The target, a CdiI immunity protein domain, has the sequence: MNQDYPELQQFLAGYFNQDWVHDYKNADDVIDFFISDVSADVLFEVQSELDRLIMTNKTEQELQDYLFADIGCYYYYLNEWKDARTWLKHVASTLKKQSFK

The starting binder, a nanobody, has the sequence: QVQLVESGGGLVQAGDSLRLSCAASGLTFSNAFMGWFRQAPGREREFVASIDWDGSSTYGTDSVKGRFAISRDNAKNTMYLQMNSLKPEDTAVYYCAANERISSSKSEVYWGQGTQVTVSS

Residues are numbered sequentially along each chain, not by an antibody scheme. The site is largely helical, running from target S39 to I54 and from K89 to K101, with the aromatic F44 and F100 among charged and polar neighbours. All structures and outcomes here are computed, not measured. Each step mutates the best design so far, called the parent.

The first step is F33→N/R101→E. In CDR1, F33 rests against target F44, K96, S99 and F100, while R101 in CDR3 forms a salt bridge with target D41. If these mutations are made, binding is likely to be far poorer. No reliable binding mode emerges. Lost hydrophobic surface and an acid facing D41 could each be responsible.

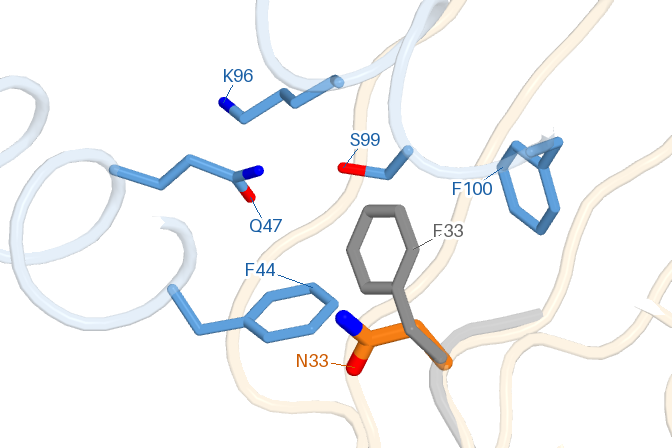
F33→N overlaid on the parent's pose near target F44 and F100, with the old side chain gray, the new one orange and target residues blue. Dashes in these pictures mark polar contacts in a single prediction; the text counts only contacts that most of the models share.

In N99→M/S104→Y, both positions lie in CDR3. N99 touches target F44 and F100 and hydrogen-bonds to the backbone of target S99; S104 pairs backbone to backbone with target D41. For this variant, binding probably deteriorates sharply. Its placement is uncertain, perhaps because methionine cannot keep the hydrogen bond or because tyrosine crowds the loop.

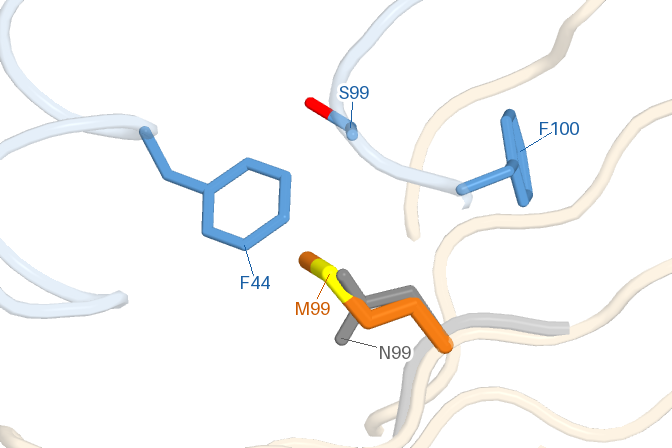
N99→M overlaid on the parent's pose near target F44, S99 and F100.

S105→K alters a CDR3 serine that only grazes target S39. Once it is made, the binder is expected to grip about as tightly as the parent. The lysine lies against S39, but this peripheral contact apparently adds little, and it is not kept.

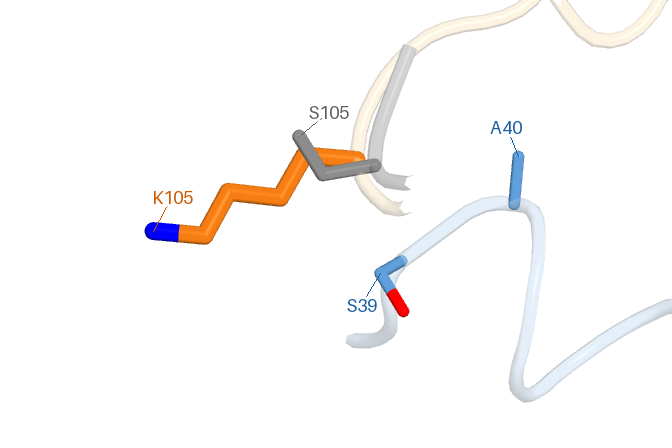
S105→K beside target S39 and A40.

D54→E lengthens a CDR2 acid that has no persistent contact with the target. Judged against the parent, it confers no predicted change in binding. Glutamate also fails to engage the target, and aspartate stays.

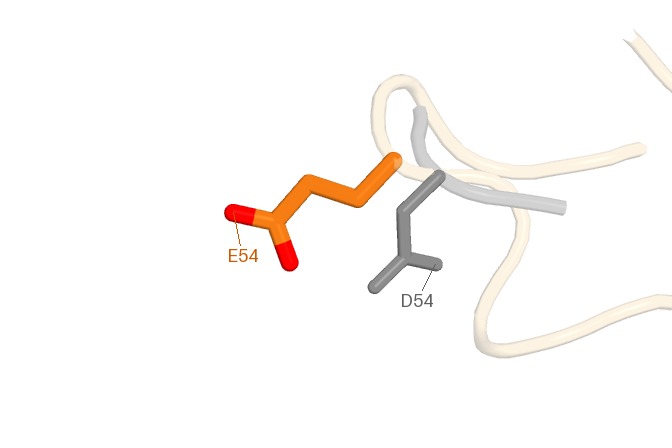
D54→E, with no target residue near enough to draw.

Y59→F removes the hydroxyl from a CDR2 tyrosine that lies against target S93 and K96 and hydrogen-bonds to S93. With this mutation, binding is likely to be better. The ring keeps both neighbours without the hydrogen bond, suggesting that the hydroxyl does not repay the cost of shedding water. This variant becomes the parent.

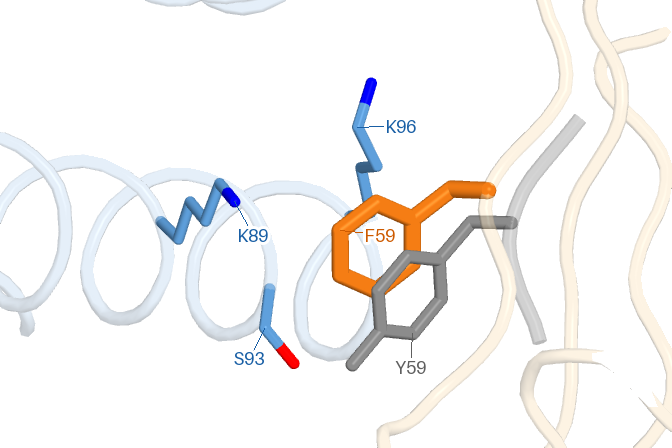
Y59→F beside target K89, S93 and K96.

A97→I enlarges a CDR3 alanine that sits against target F100. For this variant, binding probably deteriorates greatly. The model finds no dependable pose, plausibly because a branched side chain takes up the room that F100 needs.

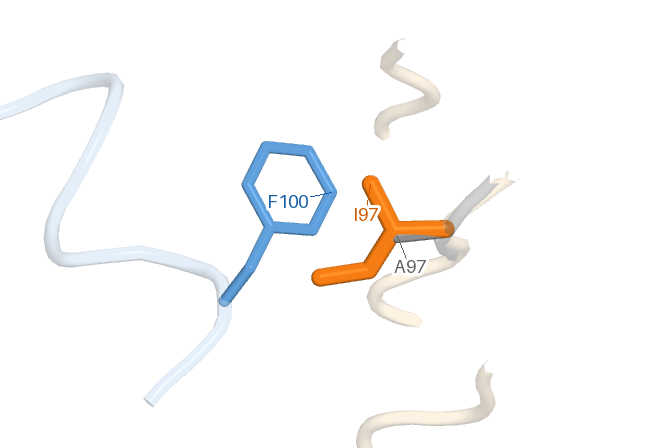
A97→I overlaid on the parent's pose beside target F100.

F33→I/S107→G changes the ring that meets target F44, K96, S99 and F100, along with a CDR3 serine that brushes target A40. Once both are made, the binder is predicted to grip far more loosely than the parent. It has no well-defined position. Isoleucine's branching near the backbone may fit badly, or glycine may loosen CDR3; the pair cannot distinguish these.

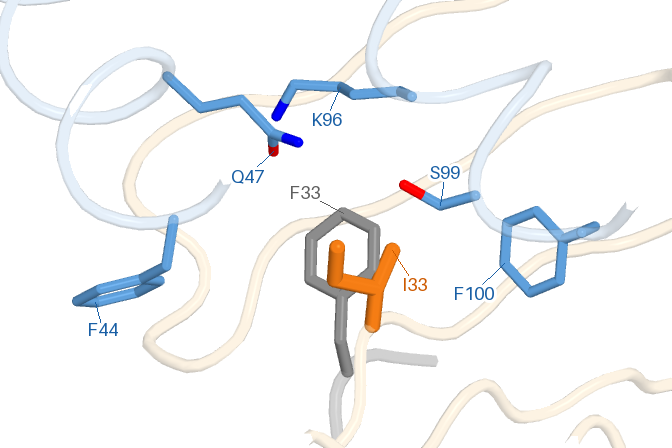
F33→I near target F44, K96 and F100.

F33→L/R101→K replaces the same ring and the arginine paired with target D41. Judged against the parent, the pair confers improved predicted binding. L33 touches target F44 and F100, and binder K101 keeps the salt bridge while also lying against F44. Binder S50, W53 and F59 gain target K96, S48 and K89, respectively, and binder F47 leaves target K97. The interface seems to settle differently, though neither mutation can be credited alone. Both are carried forward.

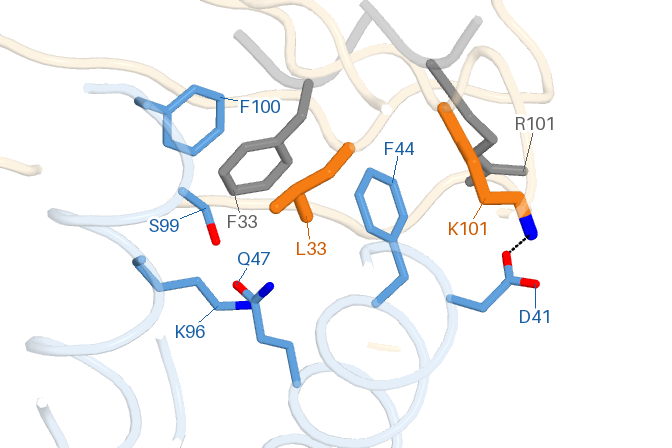
F33→L/R101→K near target D41, F44 and F100.

S50→T adds a methyl group to the CDR2 serine touching target K96. If it is made, binding is likely to be poorer. Threonine still meets K96, but binder W53 loses target S48, F59 loses target K89, and binder D52 comes close to the like-charged target D51. The extra bulk may nudge the binder out of register.

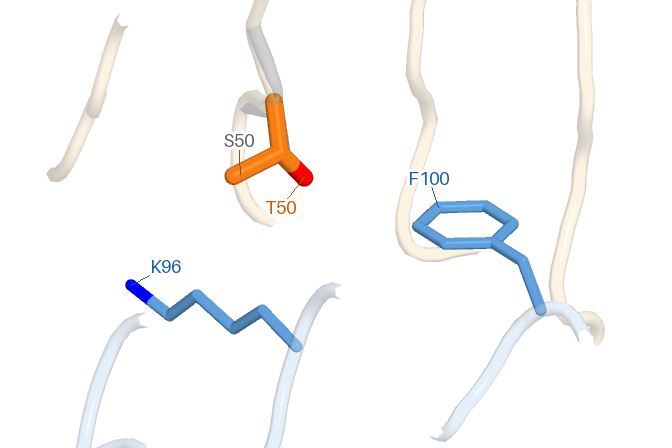
S50→T near target K96 and F100, with the parent overlaid on the new pose.

In F59→Q/N99→V, the outgoing ring spans target I54, K89, A92, S93 and K96, and the asparagine bonds to the target S99 backbone between contacts with F44 and F100. For this variant, binding probably deteriorates markedly. Q59 no longer reaches I54 or K89, and V99 keeps its neighbours but lacks the hydrogen bond. Either loss could account for the decline.

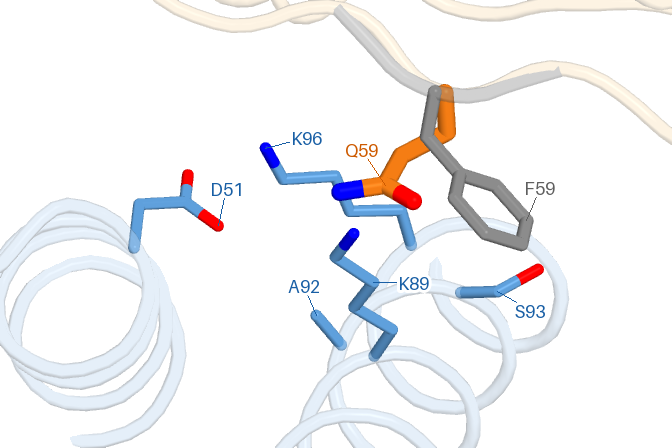
F59→Q near target K89, A92, S93 and K96, with the parent overlaid on the new pose.

F59→W puts a larger ring on that same patch, between target I54 and K96. Once it is made, the binder is expected to grip much more loosely than the parent. No convincing pose is found, which suggests that the indole is too large for this surface.

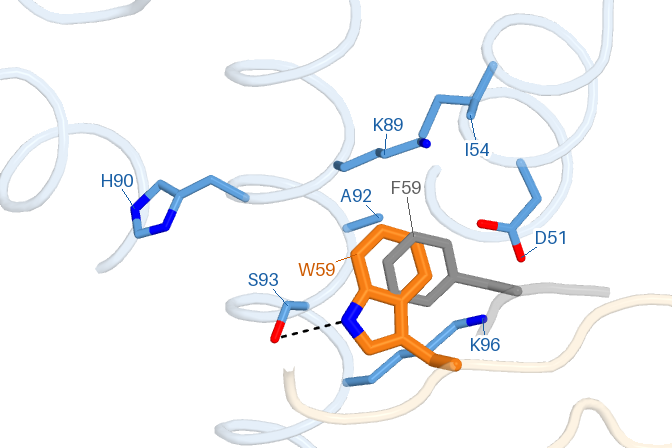
F59→W near target I54, K89, S93 and K96.

D52→I replaces a CDR2 aspartate hydrogen-bonded to target S48. Judged against the parent, it confers greatly diminished predicted binding. Isoleucine only skims target S48 and D51, so it seems to surrender a polar contact without gaining useful packing.

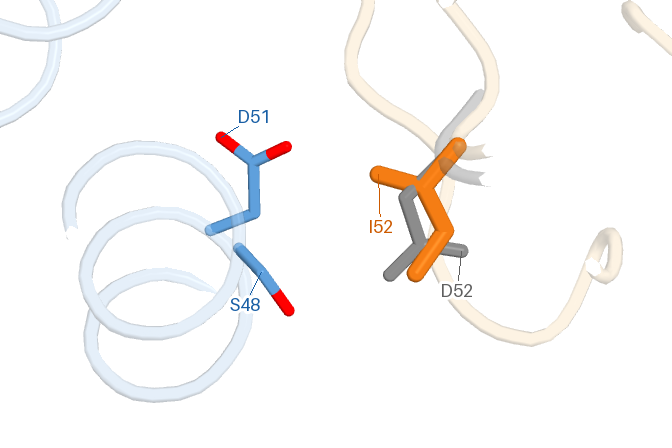
D52→I beside target S48 and D51.

S104→G removes the side chain from a residue whose backbone now bonds to those of target A40 and D41. If it is made, binding is likely to be far poorer. The D41 bond survives, but the A40 bond goes, as does a distant salt bridge between binder D62 and target K89. Serine may hold the loop in a shape that flexible glycine cannot maintain.

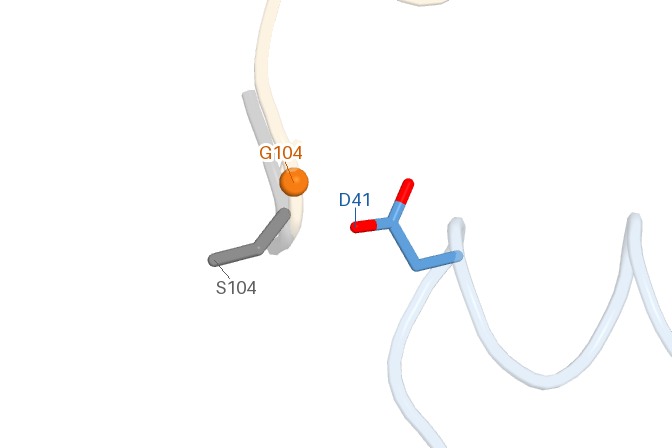
S104→G beside target D41.

F59→K exchanges the ring lying on target I54, K89, A92, S93 and K96 for a charged chain. For this variant, binding probably deteriorates severely. The binder cannot be placed with confidence, plausibly because a flat nonpolar contact is lost and a positive charge arrives near the target's lysines.

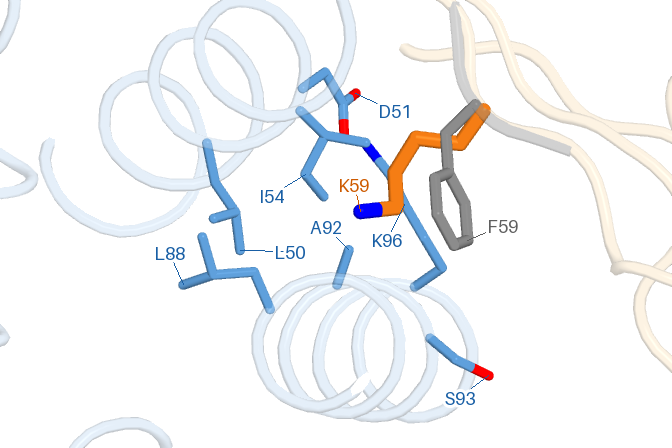
F59→K overlaid on the parent's pose near target I54, A92, S93 and K96.

L33→W enlarges the CDR1 residue touching target F44 and F100. Once it is made, the binder is predicted to grip more tightly than the parent. W33 gives up F100 and extends across target F44, Q47 and S48; binder W53 loses S48, and F59 gains target D51. The broad indole probably covers this helix face better than leucine does. This variant becomes the parent.

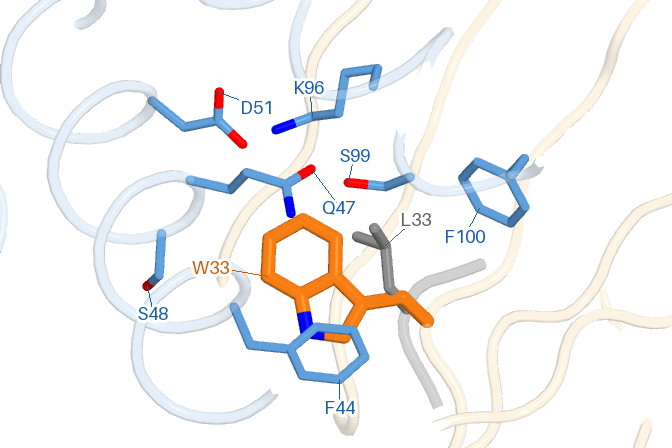
L33→W near target F44, Q47, S48 and F100.

D54→E is tried again in this background, where the binder's aspartate still has no lasting target contact. Judged against the parent, it confers no change in predicted binding. Glutamate likewise finds no partner and is not kept.

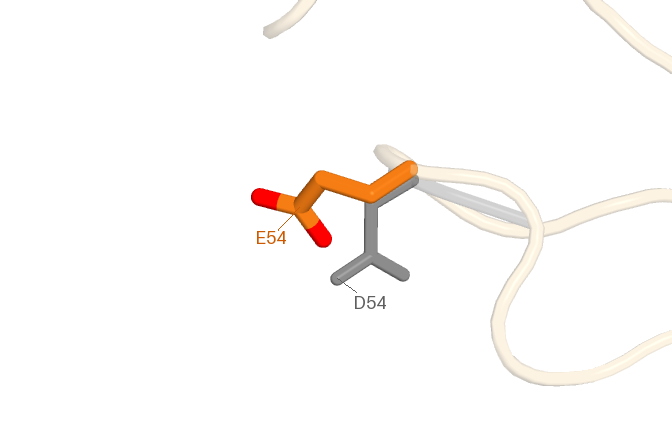
D54→E in the W33 background, with no target residue within drawing range.

W33→L/S57→I replaces the indole on target F44, Q47 and S48 and a CDR2 serine that lightly touches target D51. If both are made, binding is likely to be poorer. L33 meets target K96 and F100 instead, I57 makes no stable contact, and binder D52 approaches target D51. Undoing the tryptophan may suffice to explain this, leaving the effect of I57 unknown.

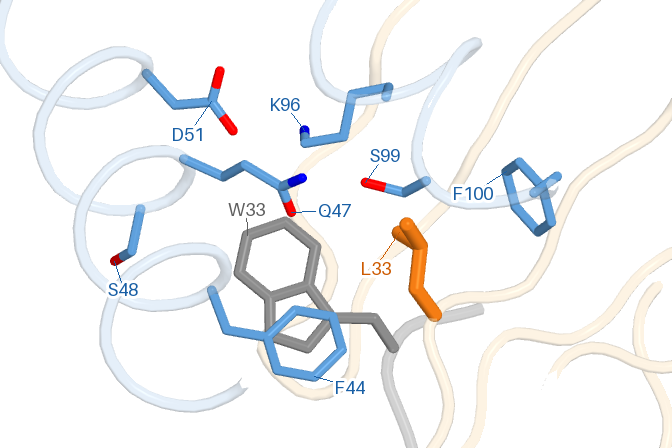
W33→L near target F44, Q47, K96 and F100.

S104→F places a ring where the binder's backbone pairs with that of target D41. For this variant, binding probably deteriorates sharply. No trustworthy pose results. Together with the glycine and tyrosine variants, this suggests that the loop needs a small side chain here, rather than a bulky one or none.

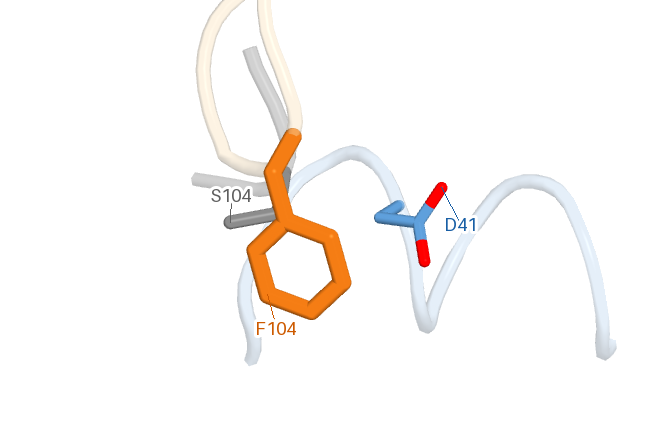
S104→F beside target D41.

The best design carries F33→W/Y59→F/R101→K. It has a confidently modelled interface and is predicted to bind far better than the starting nanobody.

Its sequence is: QVQLVESGGGLVQAGDSLRLSCAASGLTFSNAWMGWFRQAPGREREFVASIDWDGSSTFGTDSVKGRFAISRDNAKNTMYLQMNSLKPEDTAVYYCAANEKISSSKSEVYWGQGTQVTVSS

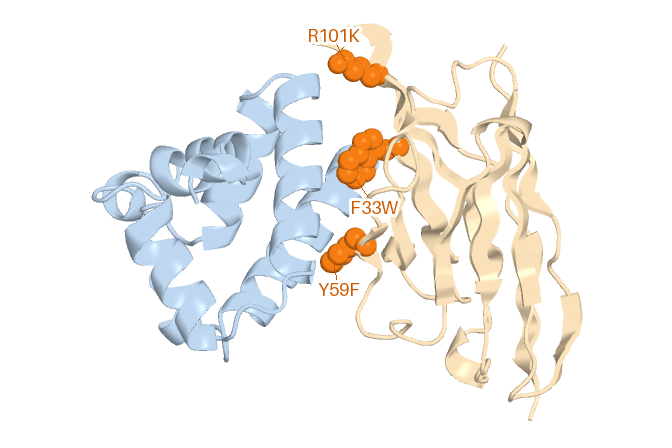
The final complex, with the target pale blue, the binder pale orange and side chains that differ from the start as orange spheres.

The predictions favor a binder that encloses the target's exposed aromatic rings. Target F44 is met by binder W33, W53, N99, K101 and S107, with tryptophan preferred to leucine at position 33. Target F100 is surrounded by binder F37, A97, N99, V109 and W111, and position 97 seems to need a small side chain. Against target K89, A92 and K96, binder position 59 does best with phenylalanine, ahead of tyrosine and well ahead of tryptophan or lysine.

The favored designs also keep their polar anchors: a positive charge at binder position 101 and serine at 104 for target D41, and asparagine at 99 for the target S99 backbone, although positions 99 and 101 are never varied alone. Aspartate is preferred to isoleucine at binder position 52. The changes tried at binder positions 54 and 105 make little predicted difference. The main things to avoid are added bulk at binder positions 50, 97 and 104, glycine at 104, and a positive charge facing the target's lysines.